Shaping a minibinder for a phage tail assembly protein

The target is a phage tail assembly protein from Paracoccaceae, or possibly one domain of it. The binder is a helical miniprotein of 76 residues. All structures and binding effects here are computed, not measured, and could be mistaken.

Target sequence: MAQVLLSRPILRGKTEIAALTLREPGAGEMRGLKLFDILQMDVSALIRLIPRISDPGLSEAEVAGLGPADIAKLGVAVVGFFDGAALTGPDTPTT

Starting binder: SEEERVRIFRRALRLLIIVFREENGIFREAEGEEEEAEEEEAVMRWLRRRLPRLGRIYYRRYREYRRAVEEEEEEQ

Folding the sequences together gives this model.
């Protein structure tokens, strides 16, 4: 689990979302996404992934509306889930 | 392509700089190429501490990025 504090809260009517908790993505949440794109912090990939793993849950439109600082913080948090895995071994695919 | 990889990394690097500045309380932007390069190196060192394995991979991509930038400057 990773907590991310937003520099600019997300507004839902009268409610403000100022922090998100992200869980480690499972295979289901990675469906349709390329790990390479996530590791490069591709914004389009993050917009698709974040809604699947955030608490409170977000829409793609809400993630797409984040400022650069907030999307960057989410990107680094997501990438951090993969650092301890064997995915960095000698057989890492190149693209 | 090499050019595409450099472009992709440049965008990722900009995001990494933003997080680095926020975590380290840095609110002013680097001015000039020398300060920018120094900050980029600091970001790479910070990333390697934060992500020991992926940071090494990112640093290799950073070296490729720097080589491409330096080659472009020499052509002028």
């Amino acid at each position: 689990m990773a907590q991310v504090l937003l520099s600019r809260p997300i507004l839902r009517g009268k409610t403000e979302i100022a922090a998100l908790t992200l869980r480690e993505p499972g295979a289901g949440e990675m469906r349709g996404l390329k790990l390479f794109d996530i590791l490069q912090m591709d914004v389009s990939a993050l917009i698709r992934l974040i809604p699947r793993i955030s608490d409170p849950g977000l829409s793609e439109a809400e993630v797409a509306g984040l400022g650069p600082a907030d999307i960057a913080k989410l990107g680094v948090a997501v990438v951090g889930f993969f650092d301890g895995a064997a995915l960095t071994g000698p057989d890492t695919p190149t693209t | 392509s090499e050019e595409e990889r450099v472009r992709i990394f440049r965008r990722a690097l900009r995001l990494l700089i933003i997080v680095f500045r926020e975590e380290n309380g840095i609110f002013r932007e680097a001015e000039g190429e020398e300060e920018e390069a120094e900050e980029e190196e600091a970001v790479m060192r910070w990333l390697r501490r934060r992500l020991p394995r992926l940071g090494r991979i990112y640093y290799r991509r950073y070296r490729e990025y720097r080589r491409a930038v330096e080659e472009e400057e020499e052509e002028q």

The site is mostly helical and spans two stretches of the target, roughly F36 to V43 and P68 to L87. It mixes nonpolar residues such as L39, M41, A72, V76 and V79 with charged ones such as D37, K73 and D83. The binder meets it with helix 1, the end of helix 2 and the beginning of helix 3. Each variant is made from the incumbent, the best design so far, and compared with it. Substitutions are always in the binder.

If the starting design acquires R61M, which way would binding move? Upward, most likely. In helix 3, the arginine only grazes target F36 and Q40, whereas methionine rests against Q40. An uncharged, flexible chain may settle more easily on this patch. Elsewhere, binder A12 reaches target Q40 and binder L54 reaches target L87, while binder E22 loses a hydrogen bond to target S7. The variant becomes the incumbent.

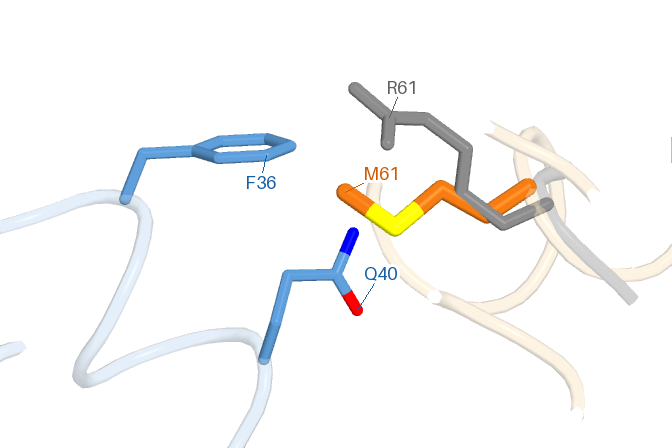
R61M beside target F36 and Q40, with the old side chain in gray, the new one in orange and the target's residues in blue. Throughout, dashed lines are the polar contacts of just the one model drawn; only those that persist from model to model count as bonds in the text.

Would a variant with L51M, R53E and Y58Q bind less well than the incumbent? Yes, far less well by prediction, with no reliable bound arrangement. In the incumbent, binder L51 lies against target V79 and D83, while binder R53 and Y58 make backbone-mediated hydrogen bonds with target D83 and L39, respectively. Glutamate near D83 could be repelled, but the substitutions cannot be judged separately.

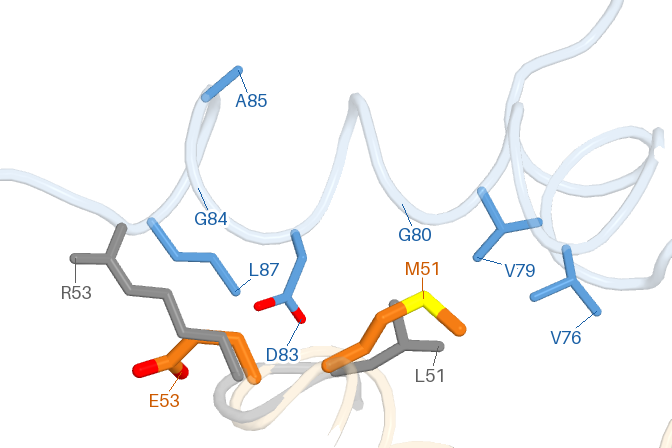
R53E and L51M near target V79, D83 and L87.

Does L54A help, hurt or make no difference? It is predicted to help, and it is kept. This leucine, early in helix 3, touches target L39, V79, F82, D83 and L87. Alanine gives up that packing and retains the backbone hydrogen bond to D83. Binder R53 now lies against target D83 and G84 and hydrogen-bonds to the G84 backbone, so the smaller side chain may let this end of the helix seat better.

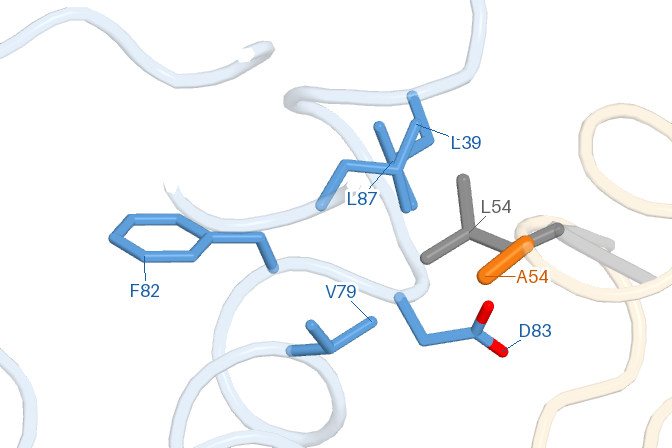
L54A among target L39, V79, F82, D83 and L87.

In which direction do I8R, L16Y and Y58I together shift affinity? It likely rises, and all three are carried forward. In helix 1, binder position 8 trades packing on target Q40 for a salt bridge with target D37. Binder Y16 sits on target M41 and V76, which leucine only brushed, and hydrogen-bonds to the target L39 backbone. Binder position 58 loses its own bond to that backbone, so the tyrosine's job effectively passes from helix 3 to helix 1. The credit belongs to the set.

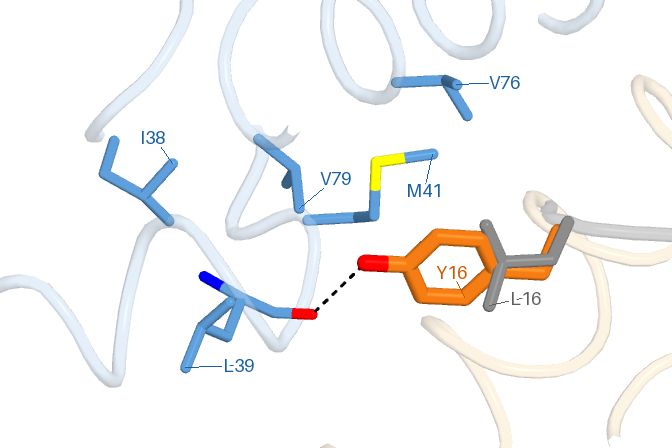
L16Y beside target L39, M41 and V76.

Suppose the incumbent gains E3R, E29A and I57V: where would binding go? Probably nowhere, and the incumbent stays. Binder position 3 in helix 1 and position 29 in a loop have no lasting hold on the target, before or after. At binder position 57 in helix 3, valine lies against target L39 just as isoleucine does.

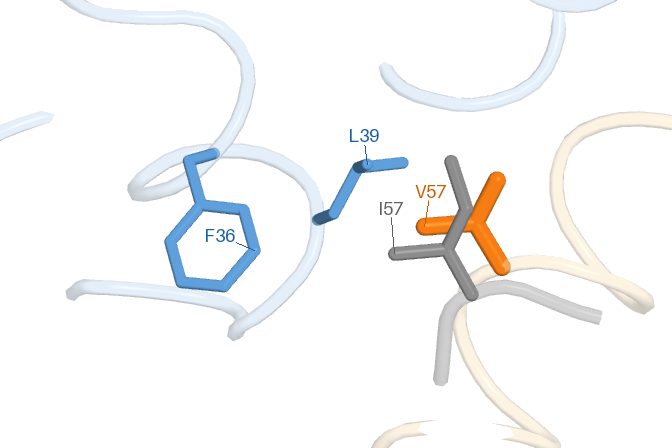
I57V near target F36 and L39.

Is a variant carrying R5L, A54S, I58M and M61R a weaker binder? Yes, it is expected to be, and it is dropped. Binder S54 adds a hydrogen bond to target D83, and binder M58 packs against target L39 and Q40. However, arginine at binder position 61 keeps only target F36, where methionine also reaches L39 and Q40. Binder position 5 stays clear of the target. Undoing the earlier R61M gain is a plausible cause, though not an isolated one.

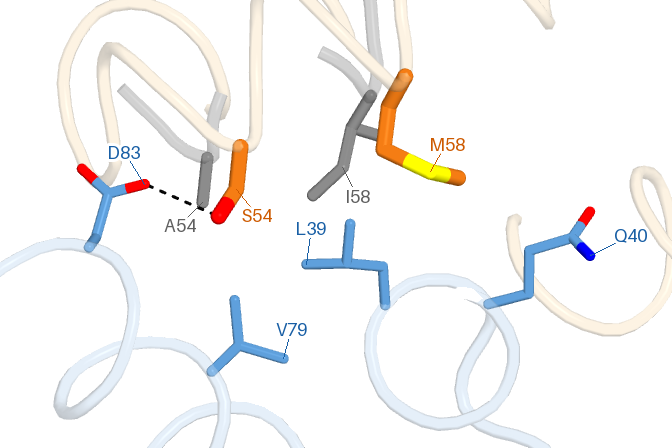
A54S and I58M with target L39, Q40, V79 and D83.

How do A12E, L15F, Y16F and E22Q rate as a group? They are predicted to hurt badly, leaving no dependable model of the complex. All lie on the binding face of helix 1. Y16F removes the hydroxyl that bonds to the target L39 backbone, and E22Q removes the charge that pairs with target K73. The larger residues at binder positions 12 and 15 may crowd target Q40, M41 and A72. Any of these could contribute.

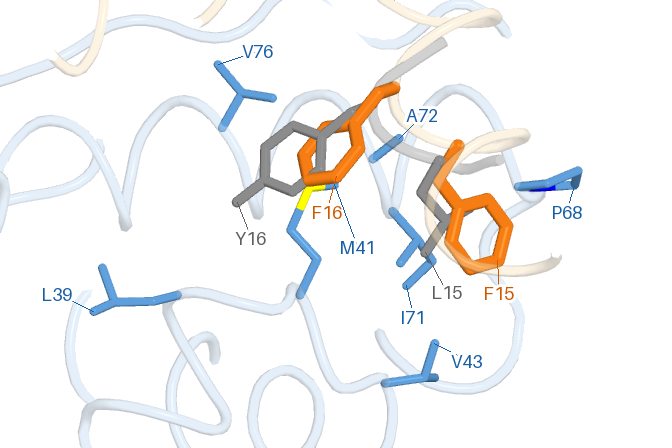
L15F and Y16F facing target L39, M41, A72 and V76.

Which way does A54N push affinity? Downward, by prediction, so alanine stays. Asparagine keeps the backbone bond to target D83, adds another hydrogen bond to it and touches target L39. Meanwhile binder R53 loses target L87 and T88 and meets A86 instead. Alongside the leucine and serine results, this suggests that binder position 54 suits a small, nonpolar residue.

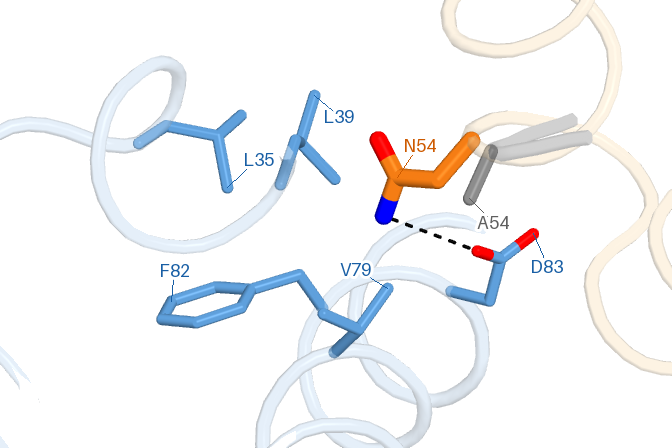
A54N beside target L39, V79, F82 and D83.

With E74A added, how would binding change? Most likely it stays flat, and the substitution is not kept. Binder position 74 lies at the far end of helix 3, where neither side chain engages the target.

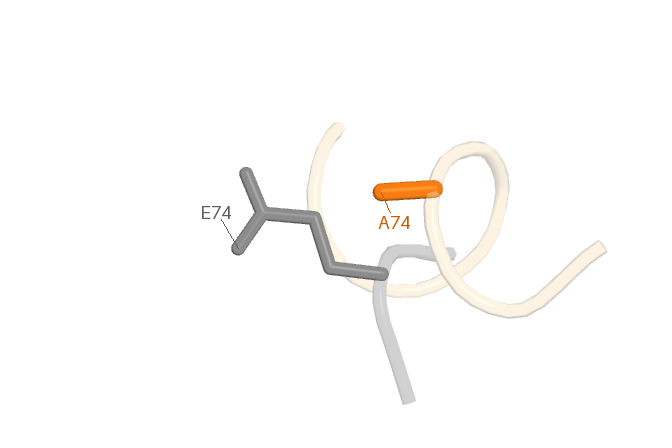
E74A, with no target residue close enough to be drawn.

Would L15I, P52D and A54S together weaken binding? Yes, greatly, according to the prediction, which finds no convincing placement. Binder L15 normally rests on target M41 and A72, and isoleucine's branch near the backbone may fit less well. Aspartate in the loop at binder position 52 brings negative charge near target D83, while serine makes binder position 54 polar. The blame cannot be divided.

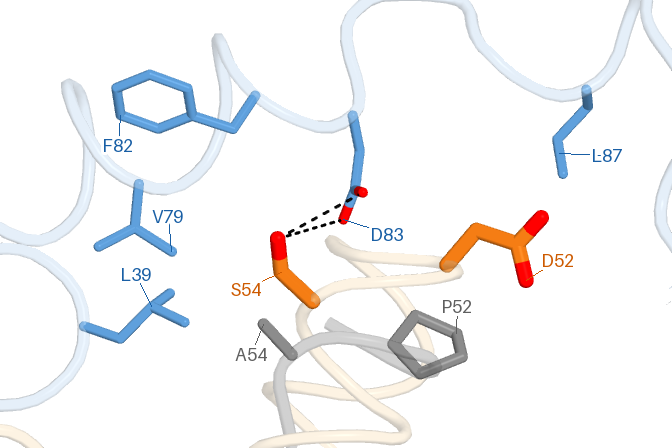
A54S and P52D near target V79, F82, D83 and L87.

Are P52A, I57V, Y59E and E72L helpful, harmful or neutral? Helpful, in the computed comparison, and this variant takes over as incumbent. Binder position 52 still only skims target D83, and binder V57 makes lighter contact with target L39 while grazing L87. Binder positions 59 and 72 in helix 3 remain off the interface. Some packing is lost elsewhere, so the contacts do not explain the gain.

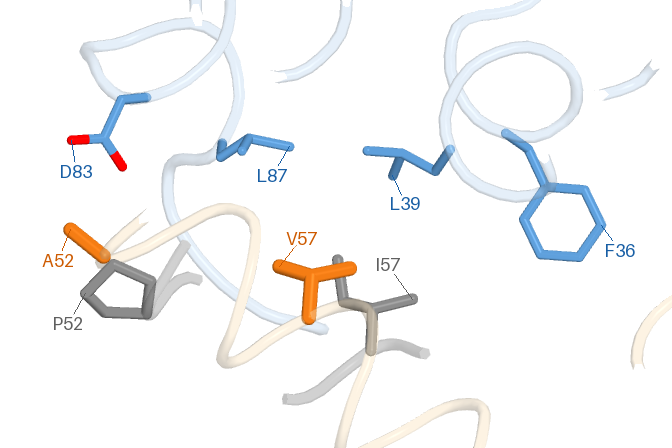
I57V and P52A near target F36, L39, D83 and L87.

What do F9Y, E22R and M61F do to affinity? It likely drops steeply, and no trustworthy complex emerges. Binder F9 in helix 1 hardly meets target Q40, but the other two positions are more engaged. E22R puts a positive charge opposite target K73 in place of a salt bridge, and M61F sets a rigid ring where methionine fits against target F36 and L39. Either could be costly.

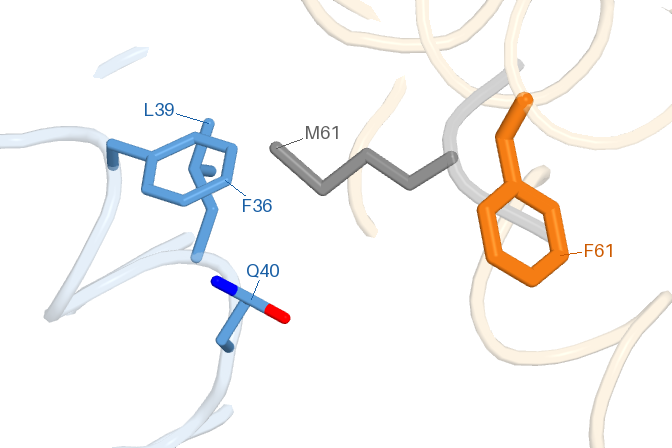
M61F, laid onto the earlier design's pose, with target F36, L39 and Q40.

If the incumbent takes on A12M, which way would binding go? Sharply downward, most likely. Methionine keeps alanine's contact with target Q40 and adds M41. Yet binder R8 loses its packing on target D37 and Q40, and binder M61 loses target L39. The longer chain may act as a wedge that displaces these partners. Alanine stays.

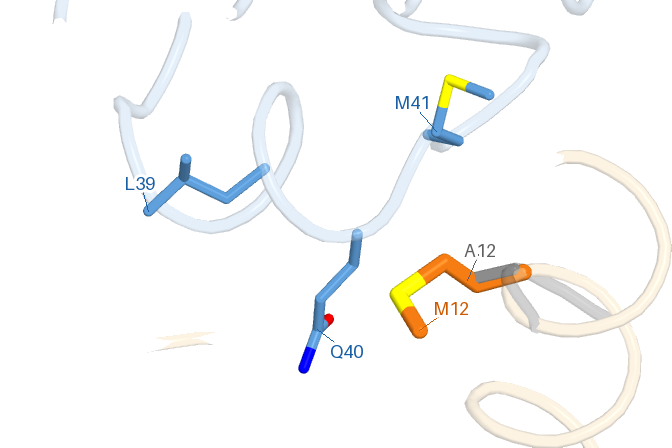
A12M against target L39, Q40 and M41.

Would the E70A variant bind less well? No, it is expected to bind about as well, and the incumbent stands. Binder position 70, late in helix 3, makes no stable contact as either residue. Binder R8 loses packing on target D37, with little apparent effect.

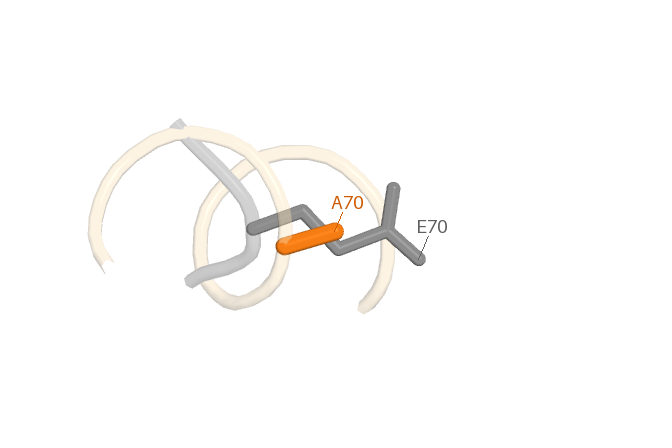
E70A, with no target residue near enough to show.

What is the verdict on F9S, V19F and R53H? They are predicted to hurt severely, with no credible bound structure. Binder V19 nestles against target A72, K73 and V76, where phenylalanine may be too large. Binder R53 bonds to target D83 through the backbone, and binder F9 is peripheral, though losing its ring could affect the fold. No single cause is established.

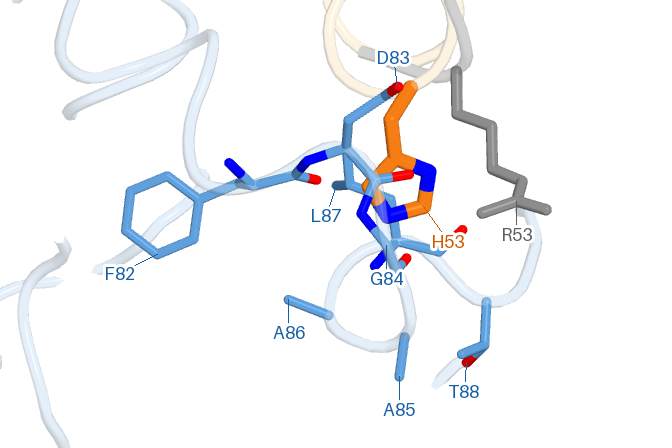
R53H, laid onto the earlier design's pose, beside target residues F82 to T88.

Where do Y16W, A52R, V57N and M61V take affinity? Probably far downward, and the binding mode becomes uncertain. Tryptophan lacks the hydroxyl with which binder Y16 reaches the target L39 backbone, and valine at binder position 61 may be too short to reach target F36 and L39. The other substitutions put charge near target D83 and a polar group near target L39. Their separate effects are unknown.

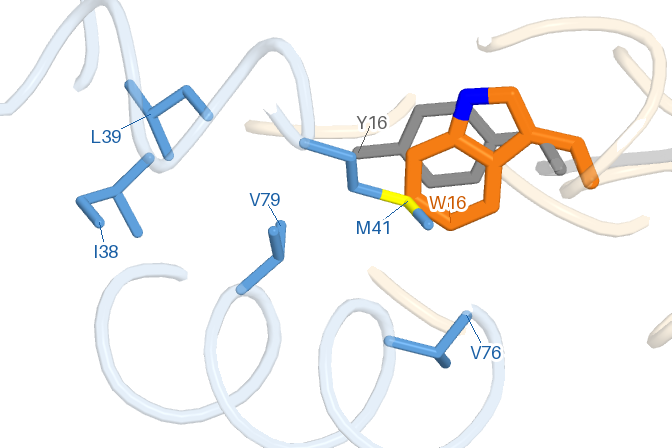
Y16W among target I38, L39, M41, V76 and V79.

Given A52P, E64A and E70A, would binding move? Probably not, and they are not adopted. Proline at binder position 52 brushes target D83 as alanine does, and binder positions 64 and 70 stay off the interface. Extra packing by binder I18 on target P68 and A72, and by binder L51 on target D83, brings no clear predicted benefit.

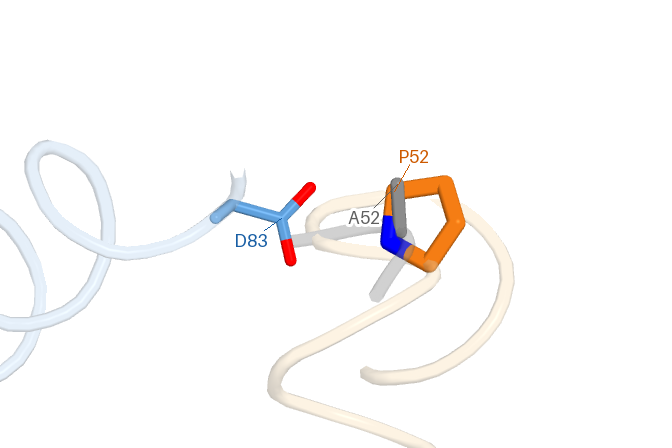
A52P beside target D83.

The best design overall carries I8R, L16Y, P52A, L54A, I57V, Y58I, Y59E, R61M and E72L. It is predicted to bind far better than the start, and its interface is modelled with confidence.

Final binder: SEEERVRRFRRALRLYIIVFREENGIFREAEGEEEEAEEEEAVMRWLRRRLARAGRVIERMYREYRRAVEELEEEQ

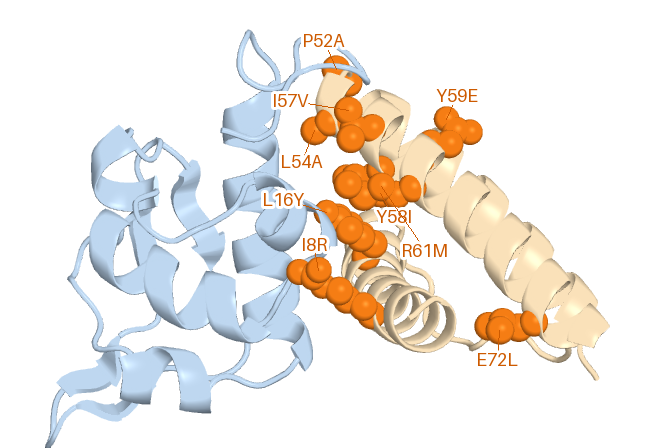
The whole final complex, with the target in pale blue, the binder in pale orange and the side chains that differ from the start as orange spheres.

What does this target want from a binder? The predictions favor a helix 1 with moderately sized nonpolar residues, L15, I18 and V19, across target M41, A69, A72, K73 and V76, and a tyrosine at position 16 that both packs and bonds to the target L39 backbone. Complementary charges flank them, with binder R8 pairing with target D37 and D42, and binder E22 with target K73. Further along, binder L51 covers target V79, and binder positions 53 and 54 hold target D83 through backbone hydrogen bonds.

The clearest predicted preferences, from single substitutions, are for alanine at binder positions 12 and 54 and for methionine over arginine at 61, against target F36 and L39. The predictions argue against bulk at 12 and against leucine or asparagine at 54, even when these add contacts. Less directly, since the evidence comes from combinations, they discourage aromatic rings at binder positions 15 and 19, replacing Y16, and placing like charges opposite target K73 or D83. Trimming glutamates from the far end of helix 3 is expected to change little.